Mutational analysis of a minibinder against an N-acetyltransferase

The starting design is a 74-residue minibinder that sits against several strands of an N-acetyltransferase and their neighbouring loops. All structures and binding effects described here are computed, and none has been measured.

Target sequence: MEPVPRVRRLQPSDWRLLREVRLEMLKDTPMAYVESLESARRQTDTQWQERAAAMSGNCSLTLVADAGQDGSTFCGLMRVVVKDRQSTEKPLQAMLLSVYVAPGHRGLGLADELLNEACKAASEELAAGSIQLGVHEDNSRALAFYRRHGFETTGASRPYPQDTSKLELTMERQLS

Starting design: MVKLSEKEFEEVYEELQKLLKRAGRPPGLVLEDQIYIVLKKHFKDDGRSEDDYEELFEQFKEFAEERDYKVVEN

Predicted complex (target, then binder):
């Protein structure tokens, strides 16, 4: 029986698993990130440990999909960041980053579960009143997915990092 | 070795602020890819290598952090 992926928090001790899923992300969707697969492969164990710690810190949390008891891999990831939890400028605005679900795990509700948990954590743990993300203007599947989860385009956009002839559209959800 | 003058840093910083305003990003939060966009645009066609851009990125990241930006990866 195939184990069911379990959504949990990334811990600093998960740095090896983080490295493996990040390398998979960069191989799978190289146009989604400015970091190259080759550059990421050159990073040291210490650098990956520092990256894992930063993604599990006071202003950033990461939801990972753990592939099961026998698995030593993550098959999904979503990260939430705020500028400063100690800001007097409330409510805080969060960003959703590093969104990934491995191809073999798509279409089974895992992305929905990750996003639900990310939004809950942004509100409950990071004190965010809203959460933003960027979507490639041609990615109609992602646009529809986020709309089902209460996100709407804001009208803001920027050049897409890997192809500046295209736009990355800003979407936002209020978290009450 | 590549190093920006204070004037060049201020010019790139102004472009970054325009990009952040256009994107509607949360105040004080900057993605690394946004820094790469402004550096690449500002120094377009000047013949710099990828190593030169990495060095400029690190210098400019420090410049932005001194001005209370939190720089994060995607």

Binder residues Pro26, Leu29 and Leu31 gather around target Met95, while the binder's first two helices meet target Arg158. Binder Asp68 pairs with target Lys83, and the binder's tail reaches target Arg22, Arg51 and Arg79. Each variant is built on the best design so far, called the reference, and compared with it. All mutations are in the binder.

Leu31Tyr/Asp68Leu replaces a strand leucine resting on target Met95 and Leu97 and the loop aspartate paired with target Lys83. The combination appears highly detrimental to predicted binding. No reliable pose emerges, so the cause is uncertain, but tyrosine may crowd the nonpolar patch, and leucine cannot form a salt bridge.

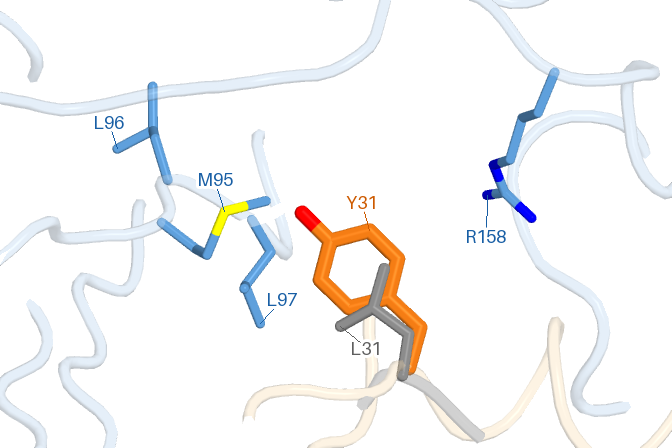
Leu31Tyr, with the old side chain in gray, the new one in orange, and target Met95, Leu97 and Arg158 in blue. Only one of the repeated predictions is pictured each time, with dashes for its possible hydrogen bonds; the description keeps to bonds found in a majority of the models.

Gln17Lys/Gln34Asp/Asn74Asp alters two helix positions and the terminus. Binder Gln17 has no lasting contact, Gln34 lies against target Arg158, and Asn74 touches target Arg22, Tyr33 and Ser98. These mutations make predicted binding stronger, and the variant becomes the reference. Binder Asp34 forms a salt bridge with target Arg158, while Asp74 trades target Tyr33 for Leu97. The new charge pair plausibly helps, though no mutation is tested alone.

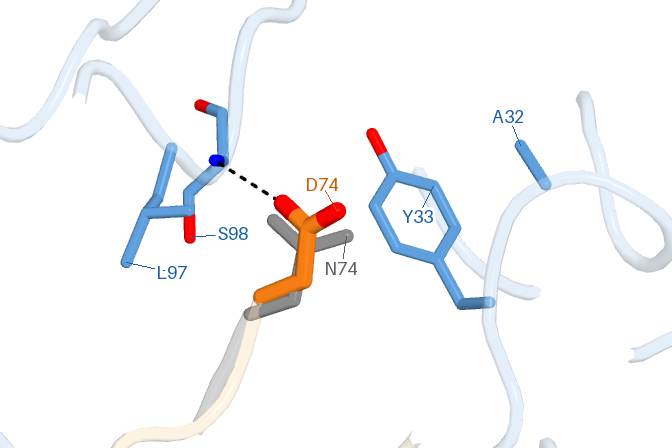
Asn74Asp beside target Tyr33, Leu97 and Ser98.

Glu15Met/Ile37Leu changes a glutamate with no stable target contact and a second-helix isoleucine touching target Arg158 and Pro161. What the pair produces is essentially unaltered binding in the model, and the reference stays. Binder Leu37 touches target Pro159 and Pro161, suggesting that either aliphatic side chain suits these nonpolar rings.

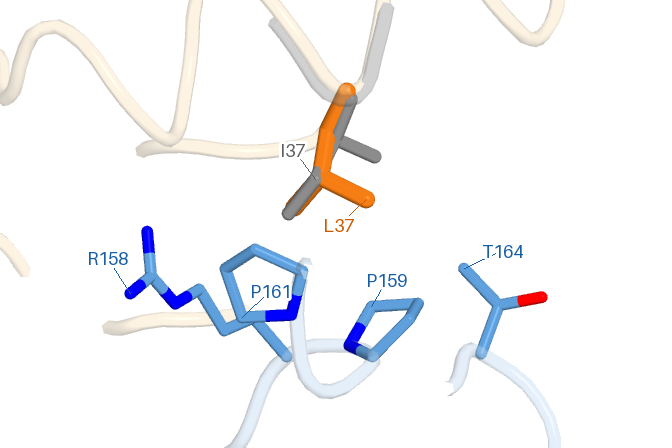
Ile37Leu beside target Arg158, Pro159 and Pro161.

Arg25Gln/Leu29Gly/Glu73Ala replaces an arginine lying on target Met95, a strand leucine against target Val82, Lys83 and Met95, and a glutamate paired with target Arg22 and Arg51. The set appears severely detrimental to computed binding. The binder cannot be placed with confidence, leaving no contacts to interpret. Glycine may both remove packing and loosen the strand.

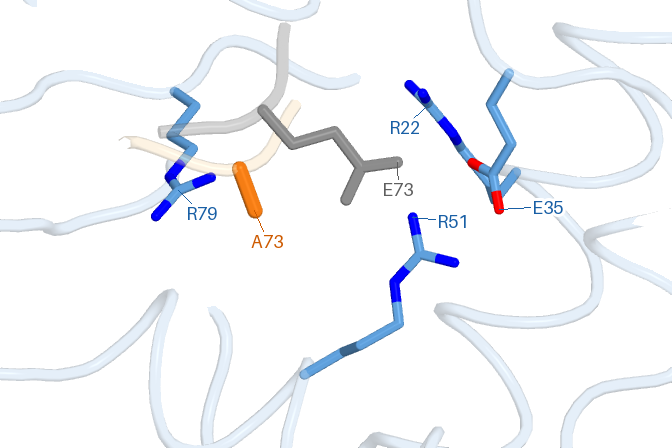
Glu73Ala among target Arg22, Glu35, Arg51 and Arg79.

Gly24Ala/Pro26Phe alters the loop after the first helix, where the glycine backbone hydrogen-bonds to target Gln132 and the proline rests on target Gln93, Met95 and Gln132. The pair makes modelled binding weaker. Binder Ala24 keeps the hydrogen bond, while Phe26 leaves target Met95 and reaches Ala94 and Glu172. The loop's shape may depend on glycine's backbone freedom, proline's rigidity, or both.

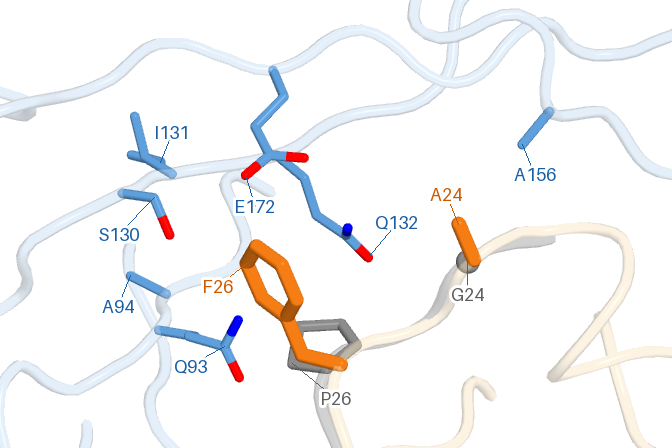
Gly24Ala and Pro26Phe near target Gln93, Ala94, Gln132 and Glu172.

Leu29Trp/Lys70His/Glu73Trp puts rings in place of the leucine on target Met95, a strand lysine against target Val81 and Lys83, and the glutamate paired with target Arg22 and Arg51. What this produces is weaker predicted binding. Binder Trp29 adds contact with target Val81, which His70 loses, and Trp73 exchanges salt bridges for packing. Binder Asp68 also loses its salt bridge, so the added bulk may not repay the lost charge pairing.

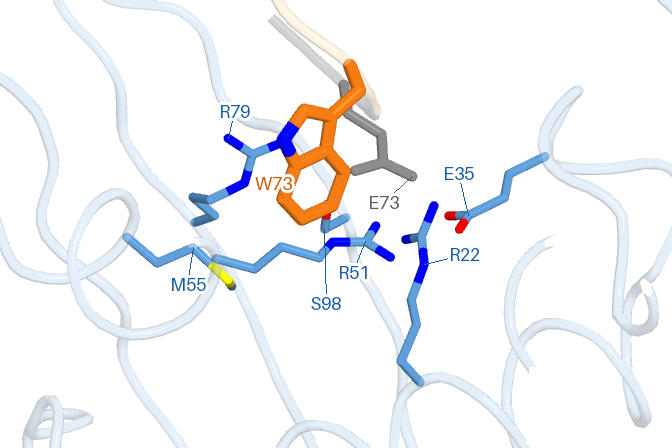
Glu73Trp among target Arg22, Arg51, Met55 and Arg79.

Asp34Glu/Asp68Asn/Glu73Asp conservatively changes the acids paired with target Arg158, with Lys83, and with Arg22 and Arg51. It appears inconsequential for predicted binding and is not kept. Binder Glu34 retains its salt bridge, Asn68 hydrogen-bonds to target Lys83, and Asp73 pairs with target Arg51 and Arg79. Each site keeps a polar partner, which probably explains the tolerance.

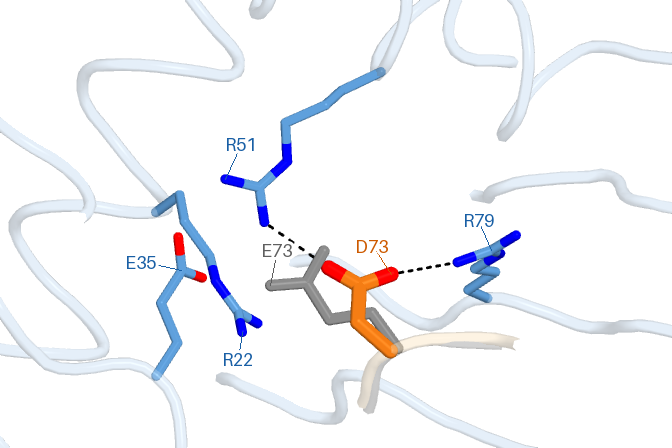
Glu73Asp among target Arg22, Glu35, Arg51 and Arg79.

Gly24Thr/Leu29Trp enlarges the glycine bonded to target Gln132 and the leucine against target Val82, Lys83 and Met95. This makes computed binding much weaker. Binder Trp29 again adds target Val81, but Thr24 gives up Gln132 and touches target Ala156. Binder Arg22 and Ala23 also lose their backbone hydrogen bonds to target Ser157 and Thr170. The branched threonine may displace the loop, although tryptophan could share the cost.

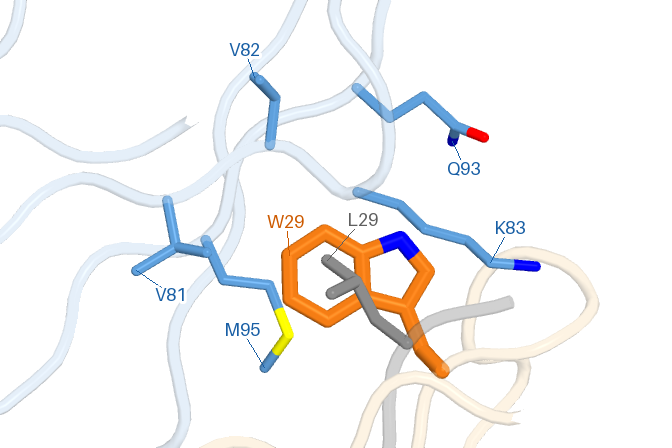
Leu29Trp beside target Val81, Val82, Lys83 and Met95.

Val72Glu/Glu73Arg puts a charge on a strand position touching target Val81 and Leu97 and reverses the charge facing target Arg22 and Arg51. What it produces is about the same modelled binding, so the reference stands. Binder Glu72 pairs with target Arg79, and Arg73 pairs with target Glu35 while lying near Arg51. This patch carries both charges, so gains and losses may cancel.

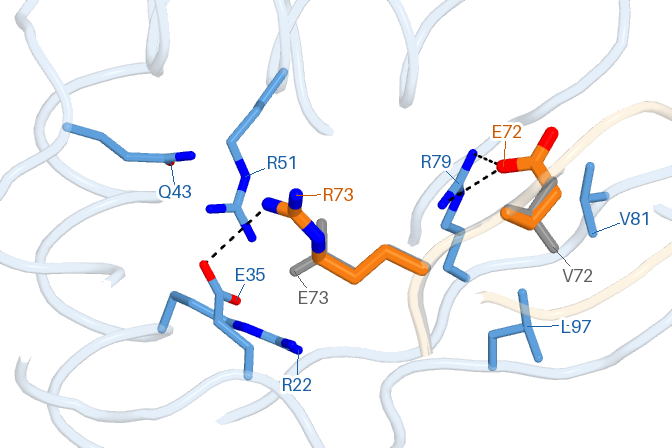
Val72Glu and Glu73Arg near target Glu35, Arg51, Arg79 and Val81.

Leu29Gln/Lys70Phe makes the position on target Met95 polar and the one against target Val81 and Lys83 aromatic. The pair appears strongly detrimental to predicted binding. The binder shifts, with Gln29 hydrogen-bonding to the backbone of target Val82 and Arg85 and Phe70 finding no lasting partner. Binder residues 22 to 24 lose their original backbone bonds, perhaps because nonpolar packing at position 29 helps hold them in register.

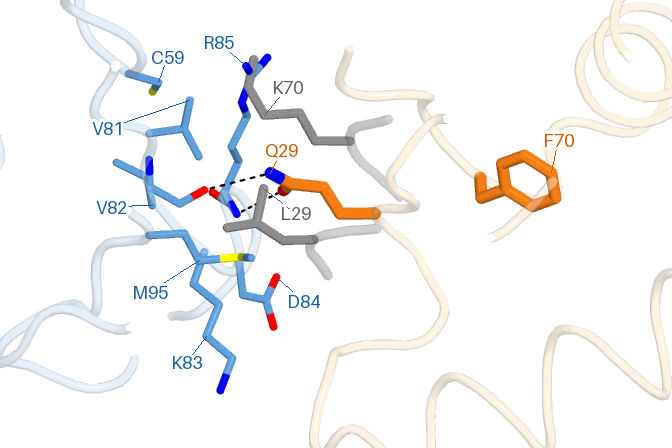
Leu29Gln and Lys70Phe near target Val82, Lys83, Arg85 and Met95.

Asp33Ser/Leu56Met replaces a second-helix aspartate, which touches target Val34 and Pro161 and pairs with Arg158, and a third-helix leucine outside the interface. The mutations make predicted binding stronger, and this variant becomes the reference. Binder Ser33 keeps the packing and hydrogen-bonds to target Arg158. Binder Asp74 leaves target Leu97 and Ser98 to pair with that arginine. Serine may free the arginine for the tail, though an indirect contribution from binder Met56 cannot be excluded.

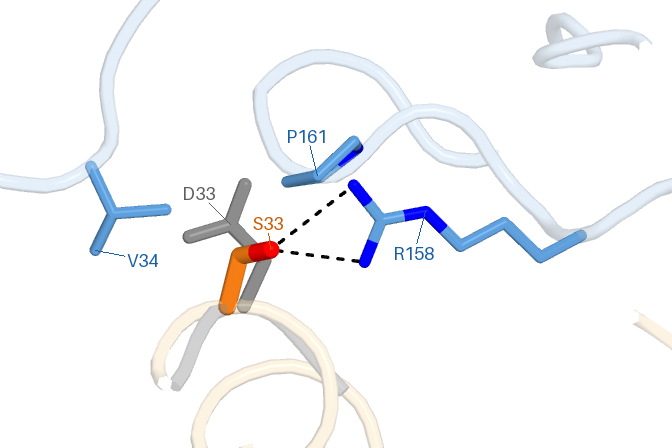
Asp33Ser beside target Val34, Arg158 and Pro161.

Arg22Pro/Pro26Val/Ser33Asp changes a first-helix arginine contacting target Ser157 and Pro159, the proline on target Met95, and the serine bonded to target Arg158. What the set produces is far weaker computed binding. Binder Pro22 retains only the backbone bond to target Ser157, Val26 loses target Met95, and Asp33 takes target Arg158 back from binder Asp74. Proline may also strain the helix, but these effects cannot be separated.

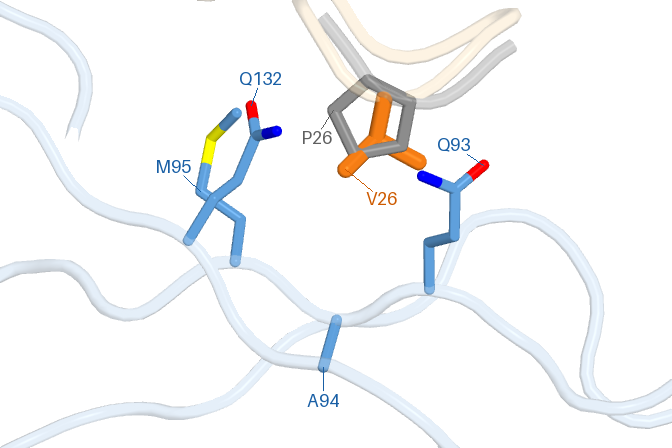
Pro26Val beside target Gln93, Met95 and Gln132.

Leu19Ala/Leu29Ala/Asp68Val shortens a leucine grazing target Arg158 and Pro159, trims the leucine against target Val82, Lys83 and Met95, and removes the acid facing Lys83. It appears detrimental to modelled binding. Binder Ala19 has no stable contact, Ala29 no longer reaches target Val82, and Val68 keeps only its backbone bond. Reduced packing and the missing salt bridge are both plausible causes.

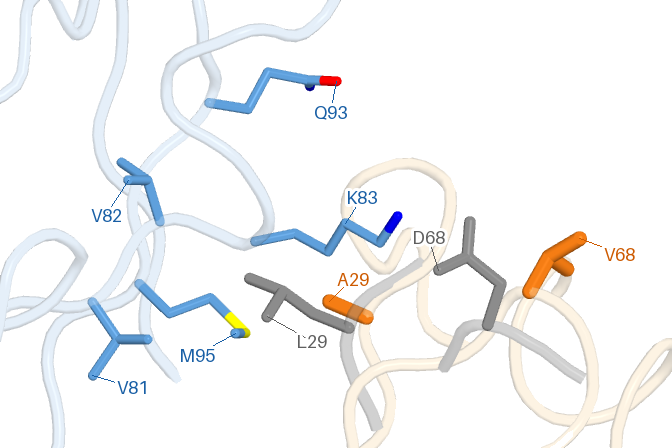
Leu29Ala and Asp68Val near target Val82, Lys83 and Met95.

Ile37Leu/Lys70Asp changes the isoleucine on target Arg158 and Pro161 and the lysine against target Val81 and Lys83. It makes predicted binding no different to speak of and is not carried forward. Binder Leu37 adds target Pro159, while Asp70 pairs with target Lys83 and hydrogen-bonds to the backbone of Asp84. Losing contact with target Val81 may offset these gains.

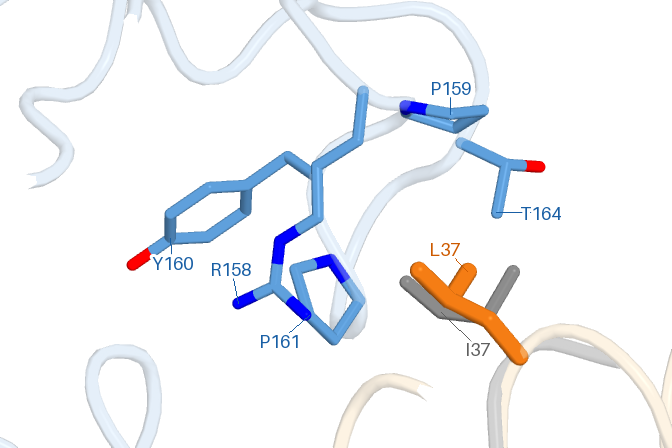
Ile37Leu beside target Arg158, Pro159, Tyr160 and Pro161.

Arg22Glu/Lys70Asp reverses the charges of the binder arginine at target Ser157 and Pro159 and the lysine at target Val81 and Lys83. What this produces is practically unaltered computed binding, and the reference stays. Binder Asp70 again pairs with target Lys83. Binder Glu22 keeps only the backbone bond to target Ser157, suggesting that the arginine side chain adds little.

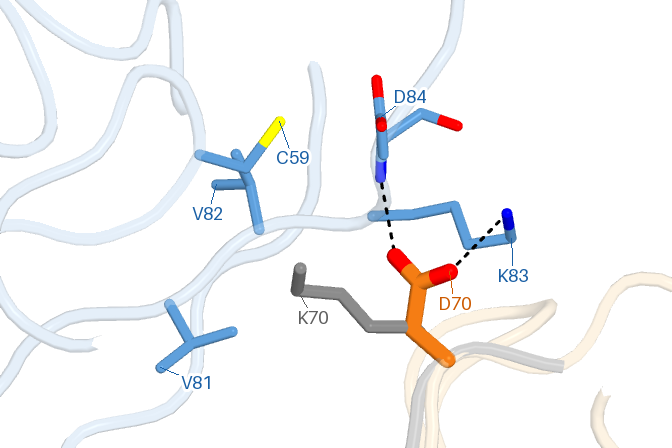
Lys70Asp beside target Val81, Lys83 and Asp84.

The best design overall carries Gln17Lys/Asp33Ser/Gln34Asp/Leu56Met/Asn74Asp. It is predicted to bind far better than the starting design, and its interface is modelled with confidence.

Final design: MVKLSEKEFEEVYEELKKLLKRAGRPPGLVLESDIYIVLKKHFKDDGRSEDDYEEMFEQFKEFAEERDYKVVED

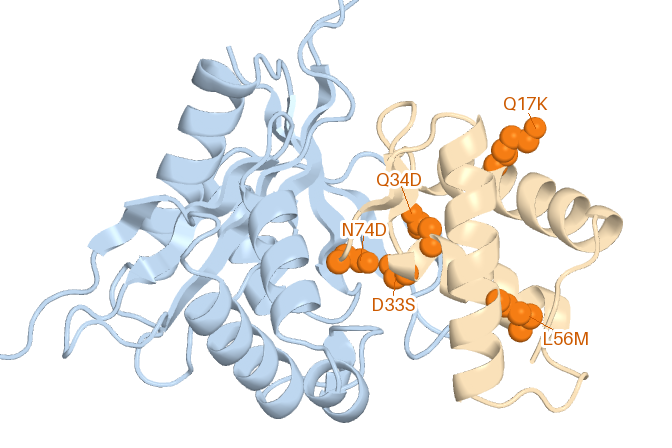
The final complex, with the target in pale blue, the binder in pale orange and the side chains that differ from the start as orange spheres.

Because mutations came in groups, preferences at single positions remain inferences. The predictions favor a binder that surrounds target Met95 with moderately sized nonpolar side chains, namely Pro26, Leu29 and Leu31. Every variant replacing binder Leu29 fares worse, whether the substitute is smaller, larger or polar. The predictions also favor keeping binder Gly24 and the backbone hydrogen bonds from residues 22 to 24 to target Ser157, Thr170 and Gln132.

Around target Arg158, the favored binder has serine at 33, acids at 34 and 74, and isoleucine or leucine at 37. Target Lys83 is best met by a polar residue at binder position 68, either aspartate or asparagine. Binder positions 22, 70 and 73 tolerate charge reversal in the combinations tried, without predicted gain. The changes to avoid are those seen only in variants with weaker predicted binding, notably proline at 22, substitution at 24, 26, 29 or 31, nonpolar residues at 68 or 73, and rings at 70.